Nanobody variants against the DnaA helix-turn-helix from Pedobacter

The starting design was a 120-residue nanobody that lay against a helical face of the Pedobacter DnaA helix-turn-helix and reached both ends of that chain. All structures and outcomes here were computed, and none had experimental support.

Target sequence: MKNIKEYKSIKTYTADLQLSRLELITDFVVYEYKIDRAELFSRTRKRVISEARRKIAFLGRMFYNISGDIIAKYLHVNNEWICQLIYTAWDYVSVDKEYYEEIQKLMVKLQMYHNVTLKPLI

Starting nanobody: EVQLVESGGGLVQAGGSLRLSCAASGFTLSIAATYWYRQAPGKEREWVAAISRSGRLGYADSVKGRFTISRDNSKNTVYLQMNSLKPEDTAVYYCNVIELDDDFTITKYWGQGTQVTVSS

This is the structural model for those sequences.
Amino acid sequence: MKNIKEYKSIKTYTADLQLSRLELITDFVVYEYKIDRAELFSRTRKRVISEARRKIAFLGRMFYNISGDIIAKYLHVNNEWICQLIYTAWDYVSVDKEYYEEIQKLMVKLQMYHNVTLKPLI
Amino acid sequence: EVQLVESGGGLVQAGGSLRLSCAASGFTLSIAATYWYRQAPGKEREWVAAISRSGRLGYADSVKGRFTISRDNSKNTVYLQMNSLKPEDTAVYYCNVIELDDDFTITKYWGQGTQVTVSS
Repeated sequence: MKNIKEYKSIKTYTADLQLSRLELITDFVVYEYKIDRAELFSRTRKRVISEARRKIAFLGRMFYNISGDIIAKYLHVNNEWICQLIYTAWDYVSVDKEYYEEIQKLMVKLQMYHNVTLKPLI
Repeated sequence: EVQLVESGGGLVQAGGSLRLSCAASGFTLSIAATYWYRQAPGKEREWVAAISRSGRLGYADSVKGRFTISRDNSKNTVYLQMNSLKPEDTAVYYCNVIELDDDFTITKYWGQGTQVTVSS
């Protein structure tokens, strides 16, 4: 077995559609983890909120190809922080079965809502 | 051209040790996650161990405490140290590398596999 190149699952969308997709992802994360939506956009450093931001950024970038600029503006953080959030989620997904399963659960729910086929990360 | 080459397999008695290597050429392992999988005859391929892009480690329950994954960036190689080997560890072991580039595009590579046989 030599090389497999993975296709991106979704084409780039307009800024308005990208924001609409971020709002959808946010709705699922807020519901799943029972967090205060307003705190996502605040300066709070609460662990549950920081982890929620990470999942929103990761799902948005990896599944919906939403630009880092749009995610950064949406979450009120800088672009470098968004990159760090995504790489941190990738590290967890790579080695942590429970974290992988949480991401897969959210992916399944999002796929069912959007009728979109997304490949597993592994 | 990207290549992954596994080596270090062989025949060993139960209780023995082996060290598998996965050497990469054509890309840098330090920016990728690397996995070891194994497949015994008549069974599905199963995950064994992983080292993430940043160096975090993960192990299947069946090998925790006996197997250790590590990476040597200077040699562009990932290792699987297998201690206290059991007959049920007998399988073809595969290296799997998943690269996430700066554009967040995922690329997956598989090696050809190396046979490990543990006799009682």

Numbering runs sequentially along each chain, with no antibody scheme. In CDR1, Tyr35 hydrogen-bonded to target Ser94, and in CDR2, Ser52, Arg53 and Ser54 gathered around target Asp91. CDR3 laid Ile98, Leu100, Phe104 and Ile106 over a largely hydrophobic patch that included target Met62, Tyr87 and Trp90. All replacements were in the nanobody.

Mutant 1. Arg53Phe, Arg56Glu and Gly58Phe altered CDR2, where Arg53 had rested on target Tyr87, Arg56 had lain against target Tyr92 and Val95, and Gly58 had grazed Val95. The calculation strongly disfavored the mutant and found no reliable binding mode. Trading two positive charges for a negative one near target Asp91 may have hurt, as may the bulk at 58.

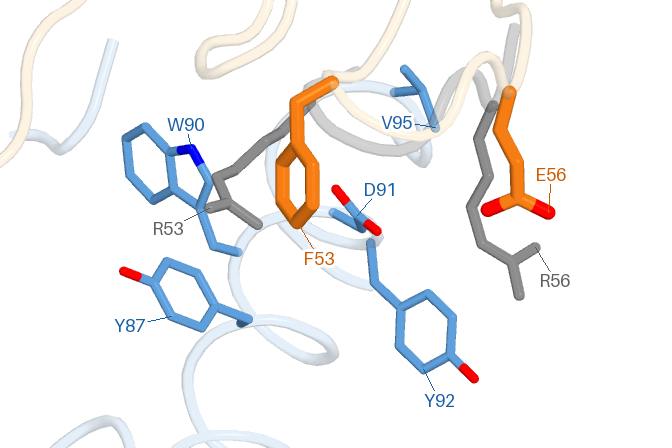
Arg53Phe and Arg56Glu overlaid on the earlier pose near target Tyr87, Asp91 and Tyr92, with old side chains gray, new ones orange and target residues blue. In every panel, a dashed line is a polar contact in that particular model; the description keeps to bonds found in a majority of the models.

Mutant 2. Ala50Ser and Thr105Ile changed two marginal contacts, Ala50 with target Ser94 and Val95, and Thr105 with target Glu6. The pair was predicted to improve binding and became the best design so far. Ser50 hydrogen-bonded to the backbone of target Ser94, while Ile105 made no lasting contact. The added hydroxyl was the likelier contributor, though it was not tested alone.

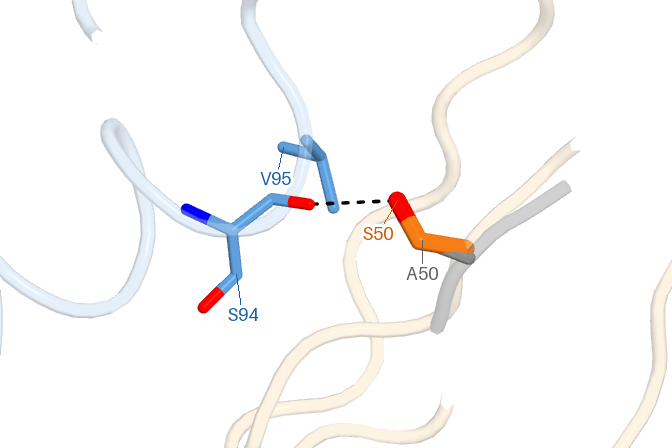
Ala50Ser beside target Ser94 and Val95.

Mutant 3. Thr28Ser and Asn96Leu changed residues that stood clear of the target, and Ile106Pro replaced one packed against target Met62 and Trp90. This mutant outperformed the best design so far in silico, and all three replacements were kept. Leu96 brushed target Ile122, and Pro106 only skimmed target Glu6, Met62 and Lys119. Asp103 gained a salt bridge to target Arg61, while Leu100 left target Tyr87. These mixed changes did not clearly explain the gain.

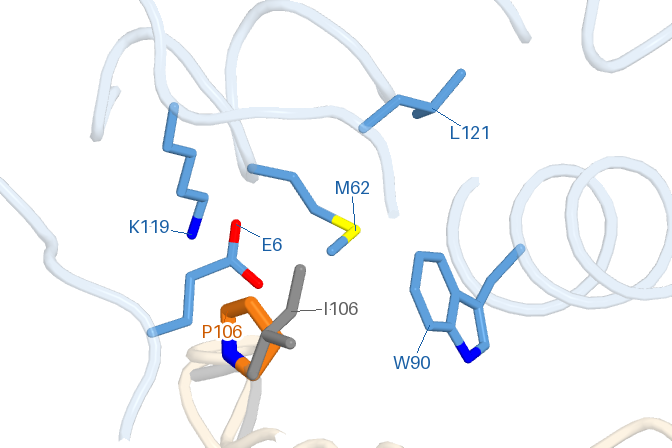
Ile106Pro with target Glu6, Met62, Trp90 and Lys119.

Mutant 4. Ser54Thr, Leu57Trp and Tyr109Pro came together. Ser54 had hydrogen-bonded to target Asp91 through both backbone and side chain, Leu57 had grazed target Val95, and Tyr109 by then had no steady contact. The mutant was far inferior by the score, and no dependable complex emerged. Branching at 54 might have crowded the turn, or proline might have disturbed the strand leaving CDR3.

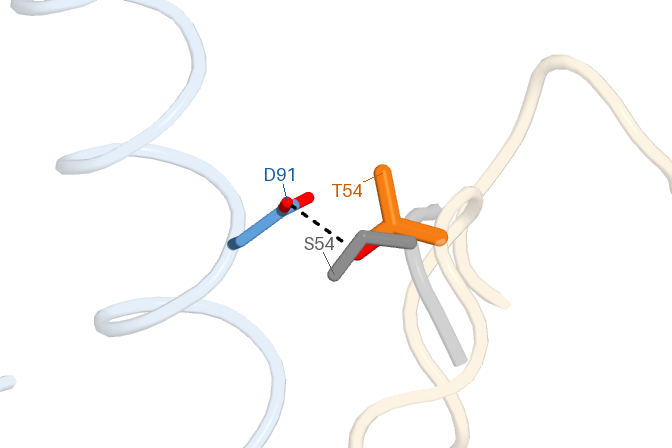
Ser54Thr next to target Asp91.

Mutant 5. Arg53Met and Leu100Lys replaced the residues lying on target Tyr87 and on target Met62 and Trp90, respectively. A much weaker binder was expected. Met53 retained Tyr87 and made a backbone hydrogen bond to target Asp91, but Lys100 kept only Trp90, and Arg56 stopped packing against Asp91. A charged amine probably suited the hydrophobic patch poorly.

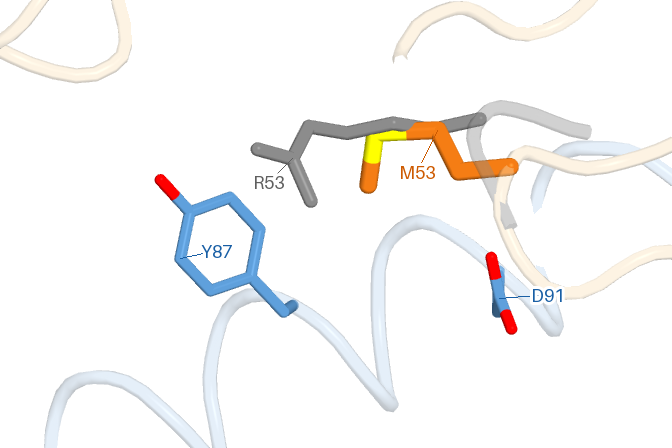
Arg53Met with target Tyr87 and Asp91.

Mutant 6. Arg53Trp was paired with Lys108Arg. Arg53 had leaned on target Tyr87, and Lys108 had by this stage packed against target Ile122 and hydrogen-bonded to its backbone. The replacements were predicted to impair binding. Trp53 made a backbone hydrogen bond to target Asp91 but left Tyr87, and Arg108 moved its hydrogen bond to the backbone of target Pro120. The salt bridge from Asp103 to target Arg61 also disappeared, so the cost could have arisen at several sites.

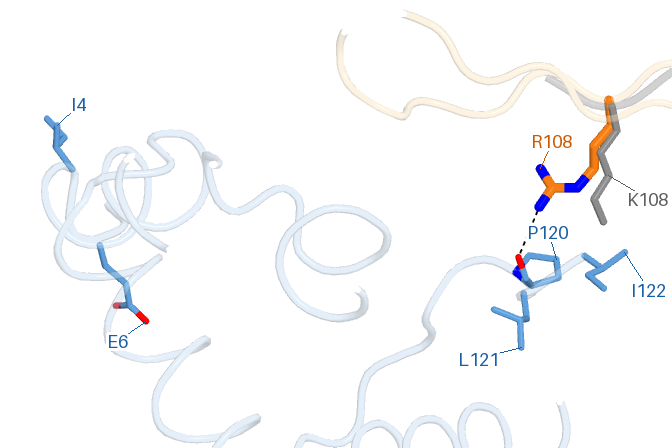
Lys108Arg near target Pro120, Leu121 and Ile122.

Mutant 7. Ile51Val and Gly58Ile changed two residues that had only brushed target Val95. The mutant underperformed badly in silico and could not be placed on the target with confidence. Since Ile51Val removed just one methyl group, the second failure with a large residue at 58 suggested that this spot had little room or needed glycine's flexibility.

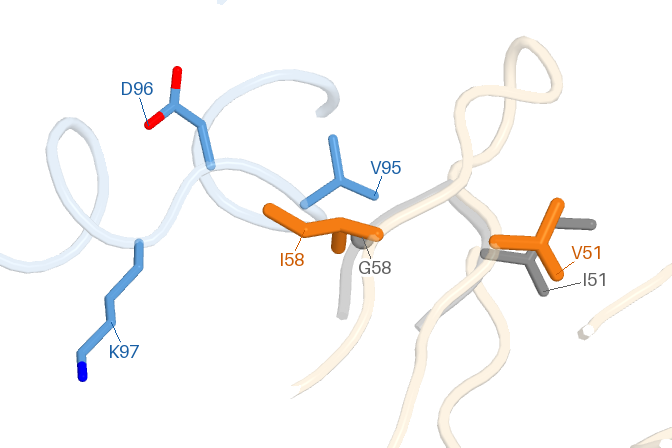
Gly58Ile and Ile51Val near target Val95, Asp96 and Lys97.

Mutant 8. Ser54Gly removed a hydroxyl bonded to target Asp91, and Pro106His replaced a residue in light contact with target Glu6, Met62 and Lys119. The calculation favored this mutant, which became the best design so far. Gly54 kept the backbone bond to Asp91. His106 packed against target Met62, Phe63, Trp90 and Lys119, and hydrogen-bonded to Lys119 through its own backbone and to the backbones of target Pro120 and Leu121. Arg56 regained target Tyr92 and Leu100 regained target Tyr87, while Asp103 lost its salt bridge. Histidine's flat, polar ring plausibly tied the helical patch to the target's tail, although Gly54 may have shared the credit.

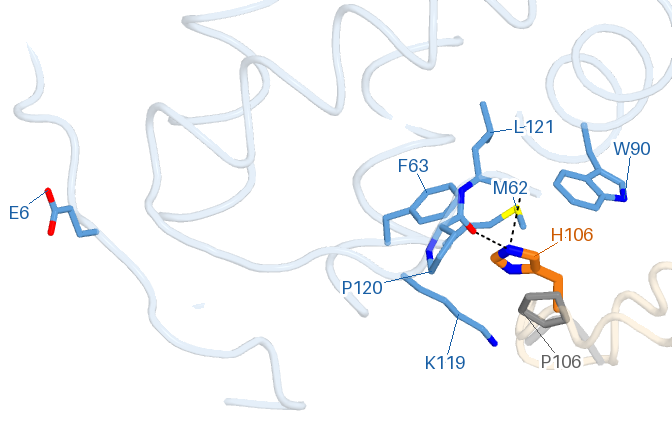
Pro106His among target Met62, Phe63, Trp90, Lys119, Pro120 and Leu121.

Mutant 9. His106Ile and Lys108Ser changed both residues that hydrogen-bonded to the target's tail, from Lys119 to Ile122. The result was inferior by the score. Ile106 packed only on target Met62 and Trp90, and Ser108 merely grazed target Ile4. Phe104 picked up Met62, but that apparently did not offset the lost grip on the tail.

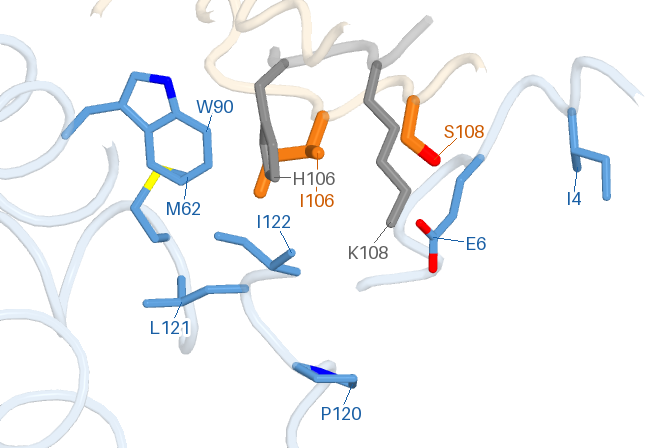
His106Ile and Lys108Ser with target Met62, Trp90 and Pro120 to Ile122.

Mutant 10. Leu96Ile changed a residue that brushed target Ile122, and Leu100Phe one seated on target Met62, Tyr87 and Trp90. Binding was predicted to be severely impaired. Ile96 lost touch with the target, and Phe100 lost Tyr87. Phe104 gained Met62, but His106 gave up Trp90 and its hydrogen bonds to target Lys119 and Pro120. The larger ring may have displaced its neighbors, or branching at 96 may have shifted the base of the loop.

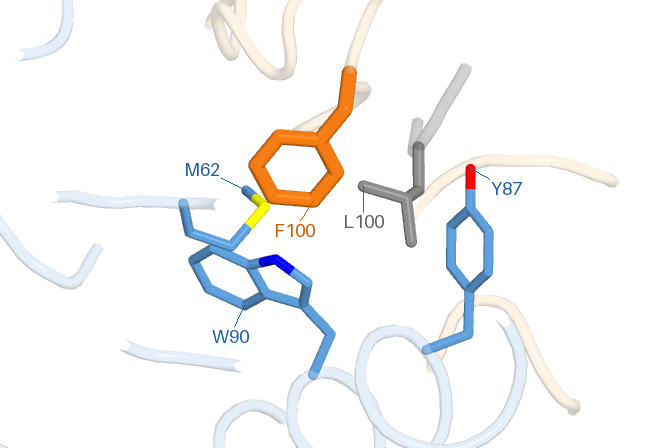
Leu100Phe against target Met62, Tyr87 and Trp90.

Mutant 11. Arg53Gln, Gly58Lys and Phe104Asn were combined. Arg53 had contacted target Tyr87, Gly58 had skimmed target Val95, and Phe104 had covered target Arg61, Cys83, Ile86 and Tyr87. The mutant was heavily disfavored by the calculation, with no trustworthy placement. A small amide was unlikely to substitute for the phenyl ring, though filling position 58 was again a possible cause.

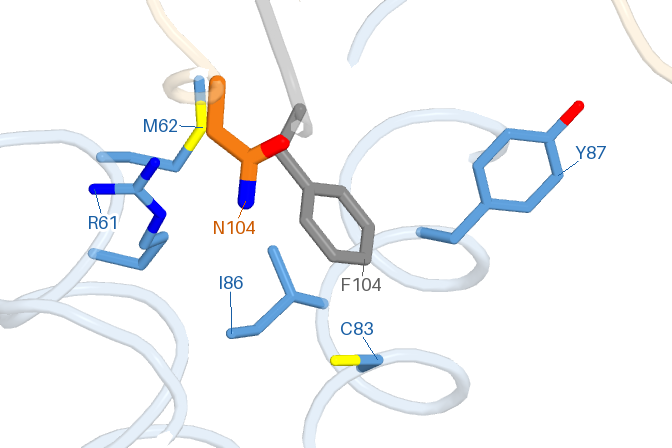
Phe104Asn with target Arg61, Cys83, Ile86 and Tyr87.

Mutant 12. Ser50Asn, Phe104Tyr and His106Tyr altered the hydrogen bond to target Ser94, the ring beside target Cys83 and Ile86, and the link to the target's tail. The mutant was expected to be a far weaker binder, and its position on the target remained uncertain. Each new side chain was larger than the old, so crowding was plausible, but no single replacement could be blamed.

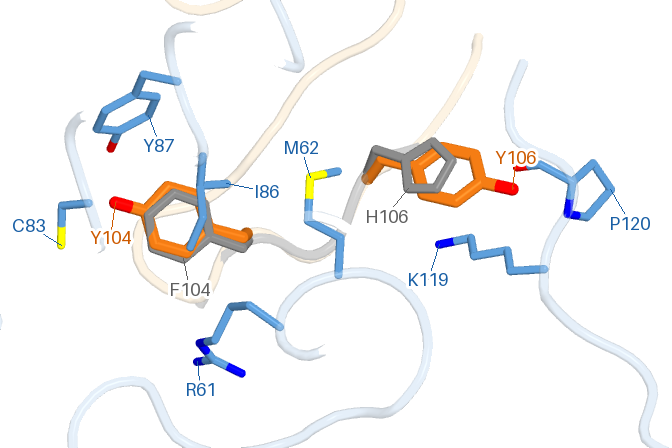
His106Tyr and Phe104Tyr overlaid on the earlier pose near target Arg61, Met62, Ile86 and Lys119.

Mutant 13. Tyr35Phe removed the hydroxyl bonded to target Ser94, and Phe104Gln removed the ring lying on target Arg61, Cys83, Ile86 and Tyr87. The mutant underperformed in silico, and the nanobody shifted. Phe35 still packed on Ser94 and target Ile122, but Gln104 held no contact. Ala33 reached target Trp90, while His106 lost Trp90, target Phe63 and its bond to target Pro120. Losing two anchors probably let the binder slide.

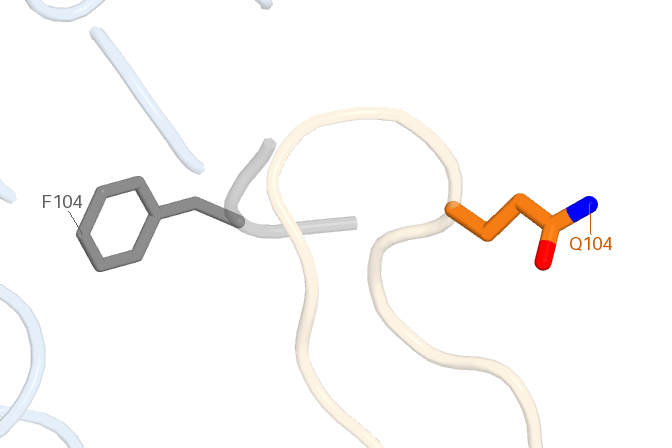
Phe104Gln with the previous binder overlaid on the new pose, and no target residue close enough to draw.

Mutant 14. Ser50Thr and Phe104Ile put branched side chains at the hydrogen bond to target Ser94 and at the contact with target Arg61, Cys83, Ile86 and Tyr87. By the score this was greatly inferior, and no convincing complex formed. Hydrophobicity alone may not have sufficed at 104, or the extra methyl at 50 may not have fitted.

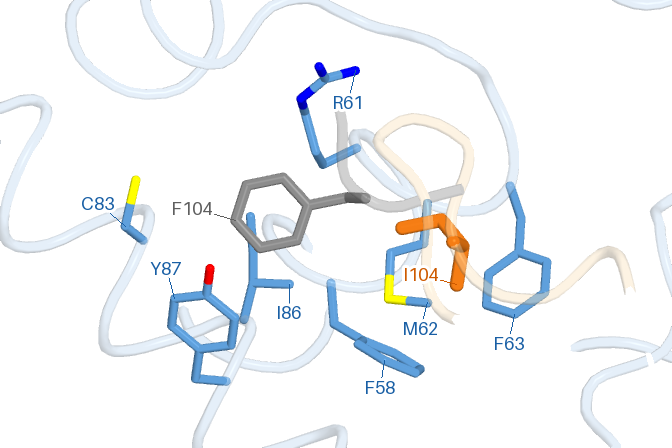
Phe104Ile overlaid on the earlier pose near target Arg61, Cys83, Ile86 and Tyr87.

Mutant 15. Ser50Asn accompanied Leu100Ile. Ser50 had bonded to the backbone of target Ser94, and Leu100 had nestled against target Met62, Tyr87 and Trp90. The calculation strongly disfavored the pair and settled on no reliable arrangement. Every enlargement of Ser50 and every replacement of Leu100 had fared badly, hinting at tight shape requirements, although none was tested singly.

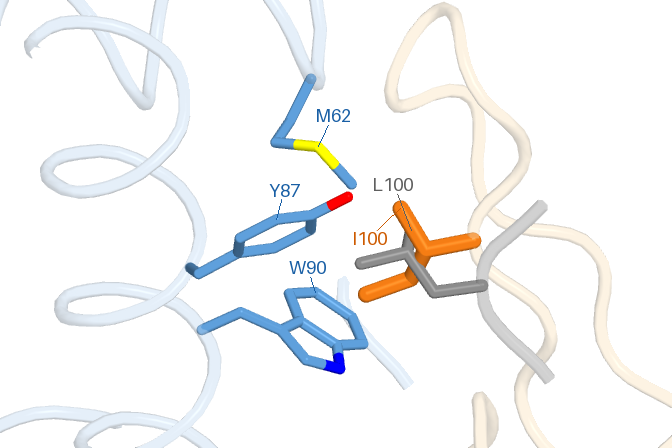
Leu100Ile with target Met62, Tyr87 and Trp90.

Mutant 16. Leu29Phe, at a position away from the target, was combined with His106Ile and Lys108Ser, at the two positions holding the target's tail. The prediction was for a weaker binder. Phe29 made no stable contact, Ile106 kept only target Met62 and Trp90, Ser108 skimmed target Asn3 and Ile4, and Phe104 gained Met62. The resemblance to mutant 9 suggested that Phe29 did little and that releasing the tail was again the cost.

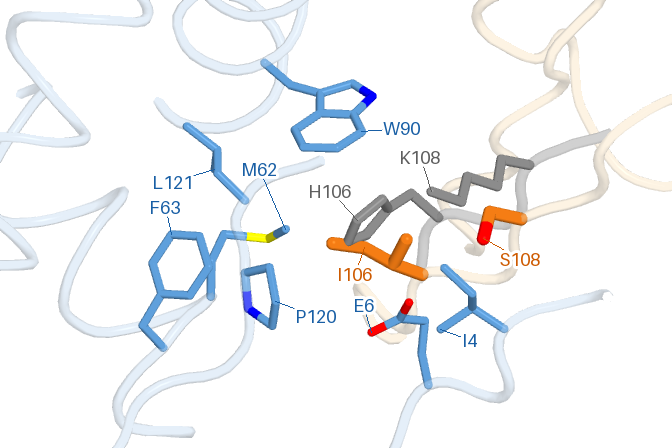
His106Ile and Lys108Ser near target Ile4, Met62, Trp90 and Pro120.

Mutant 17. Leu57Val shortened a residue that grazed target Val95, and Asp103Tyr replaced one whose backbone hydrogen-bonded to target Arg61. Predicted binding was essentially unchanged, and neither replacement was kept. Both contacts survived, probably because one was slight and the other needed no particular side chain.

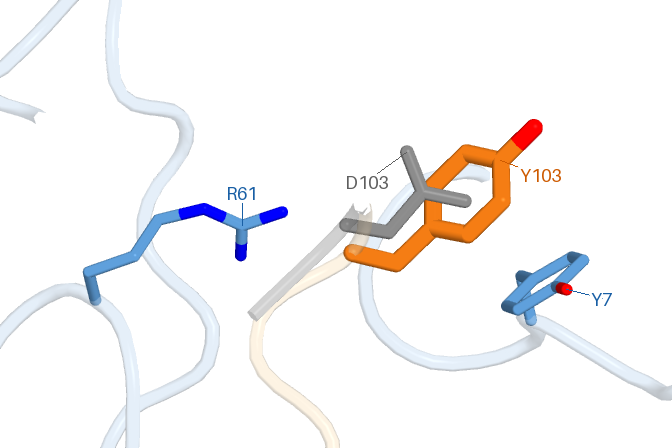
Asp103Tyr near target Tyr7 and Arg61.

The best design overall was mutant 8, which carried Thr28Ser, Ala50Ser, Ser54Gly, Asn96Leu, Thr105Ile and Ile106His relative to the start. It was far superior to the starting design by the score, and its interface was modelled with confidence.

Final nanobody: EVQLVESGGGLVQAGGSLRLSCAASGFSLSIAATYWYRQAPGKEREWVASISRGGRLGYADSVKGRFTISRDNSKNTVYLQMNSLKPEDTAVYYCLVIELDDDFIHTKYWGQGTQVTVSS

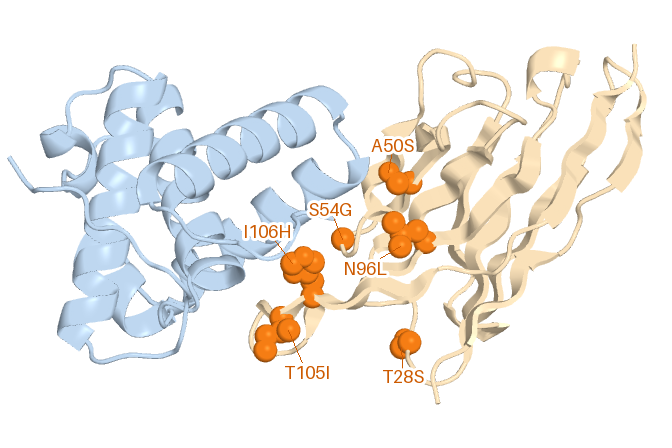
The final complex, with the target pale blue, the binder pale orange and side chains that differ from the start as orange spheres.

The predictions favored a binder that covered the target's hydrophobic patch while hydrogen-bonding along its edges. In CDR3, that meant aliphatic Ile98 and Leu100 on target Trp90, with Leu100 also reaching target Met62 and Tyr87, and the plain aromatic ring of Phe104 over target Arg61, Cys83, Ile86 and Tyr87. His106 supplied a ring that both packed and bonded to the backbone of the target's tail, and the long, polar Lys108 held target Ile122.

Along the helix, the favored arrangement set the hydroxyls of Tyr35 and Ser50 at target Ser94. Ser52, the backbone of Gly54 and a salt bridge from Arg56 surrounded target Asp91, while Arg53 lay on target Tyr87.

The calculations argued against large residues at 58, anything bigger than serine at 50, charge or altered shape at 100, replacement of Arg53 or Phe104, and loss of the hydrogen bonds from 106 and 108 together. Positions 29, 57 and 103 looked more tolerant. Because every mutant combined replacements, these preferences for individual positions remained inferences.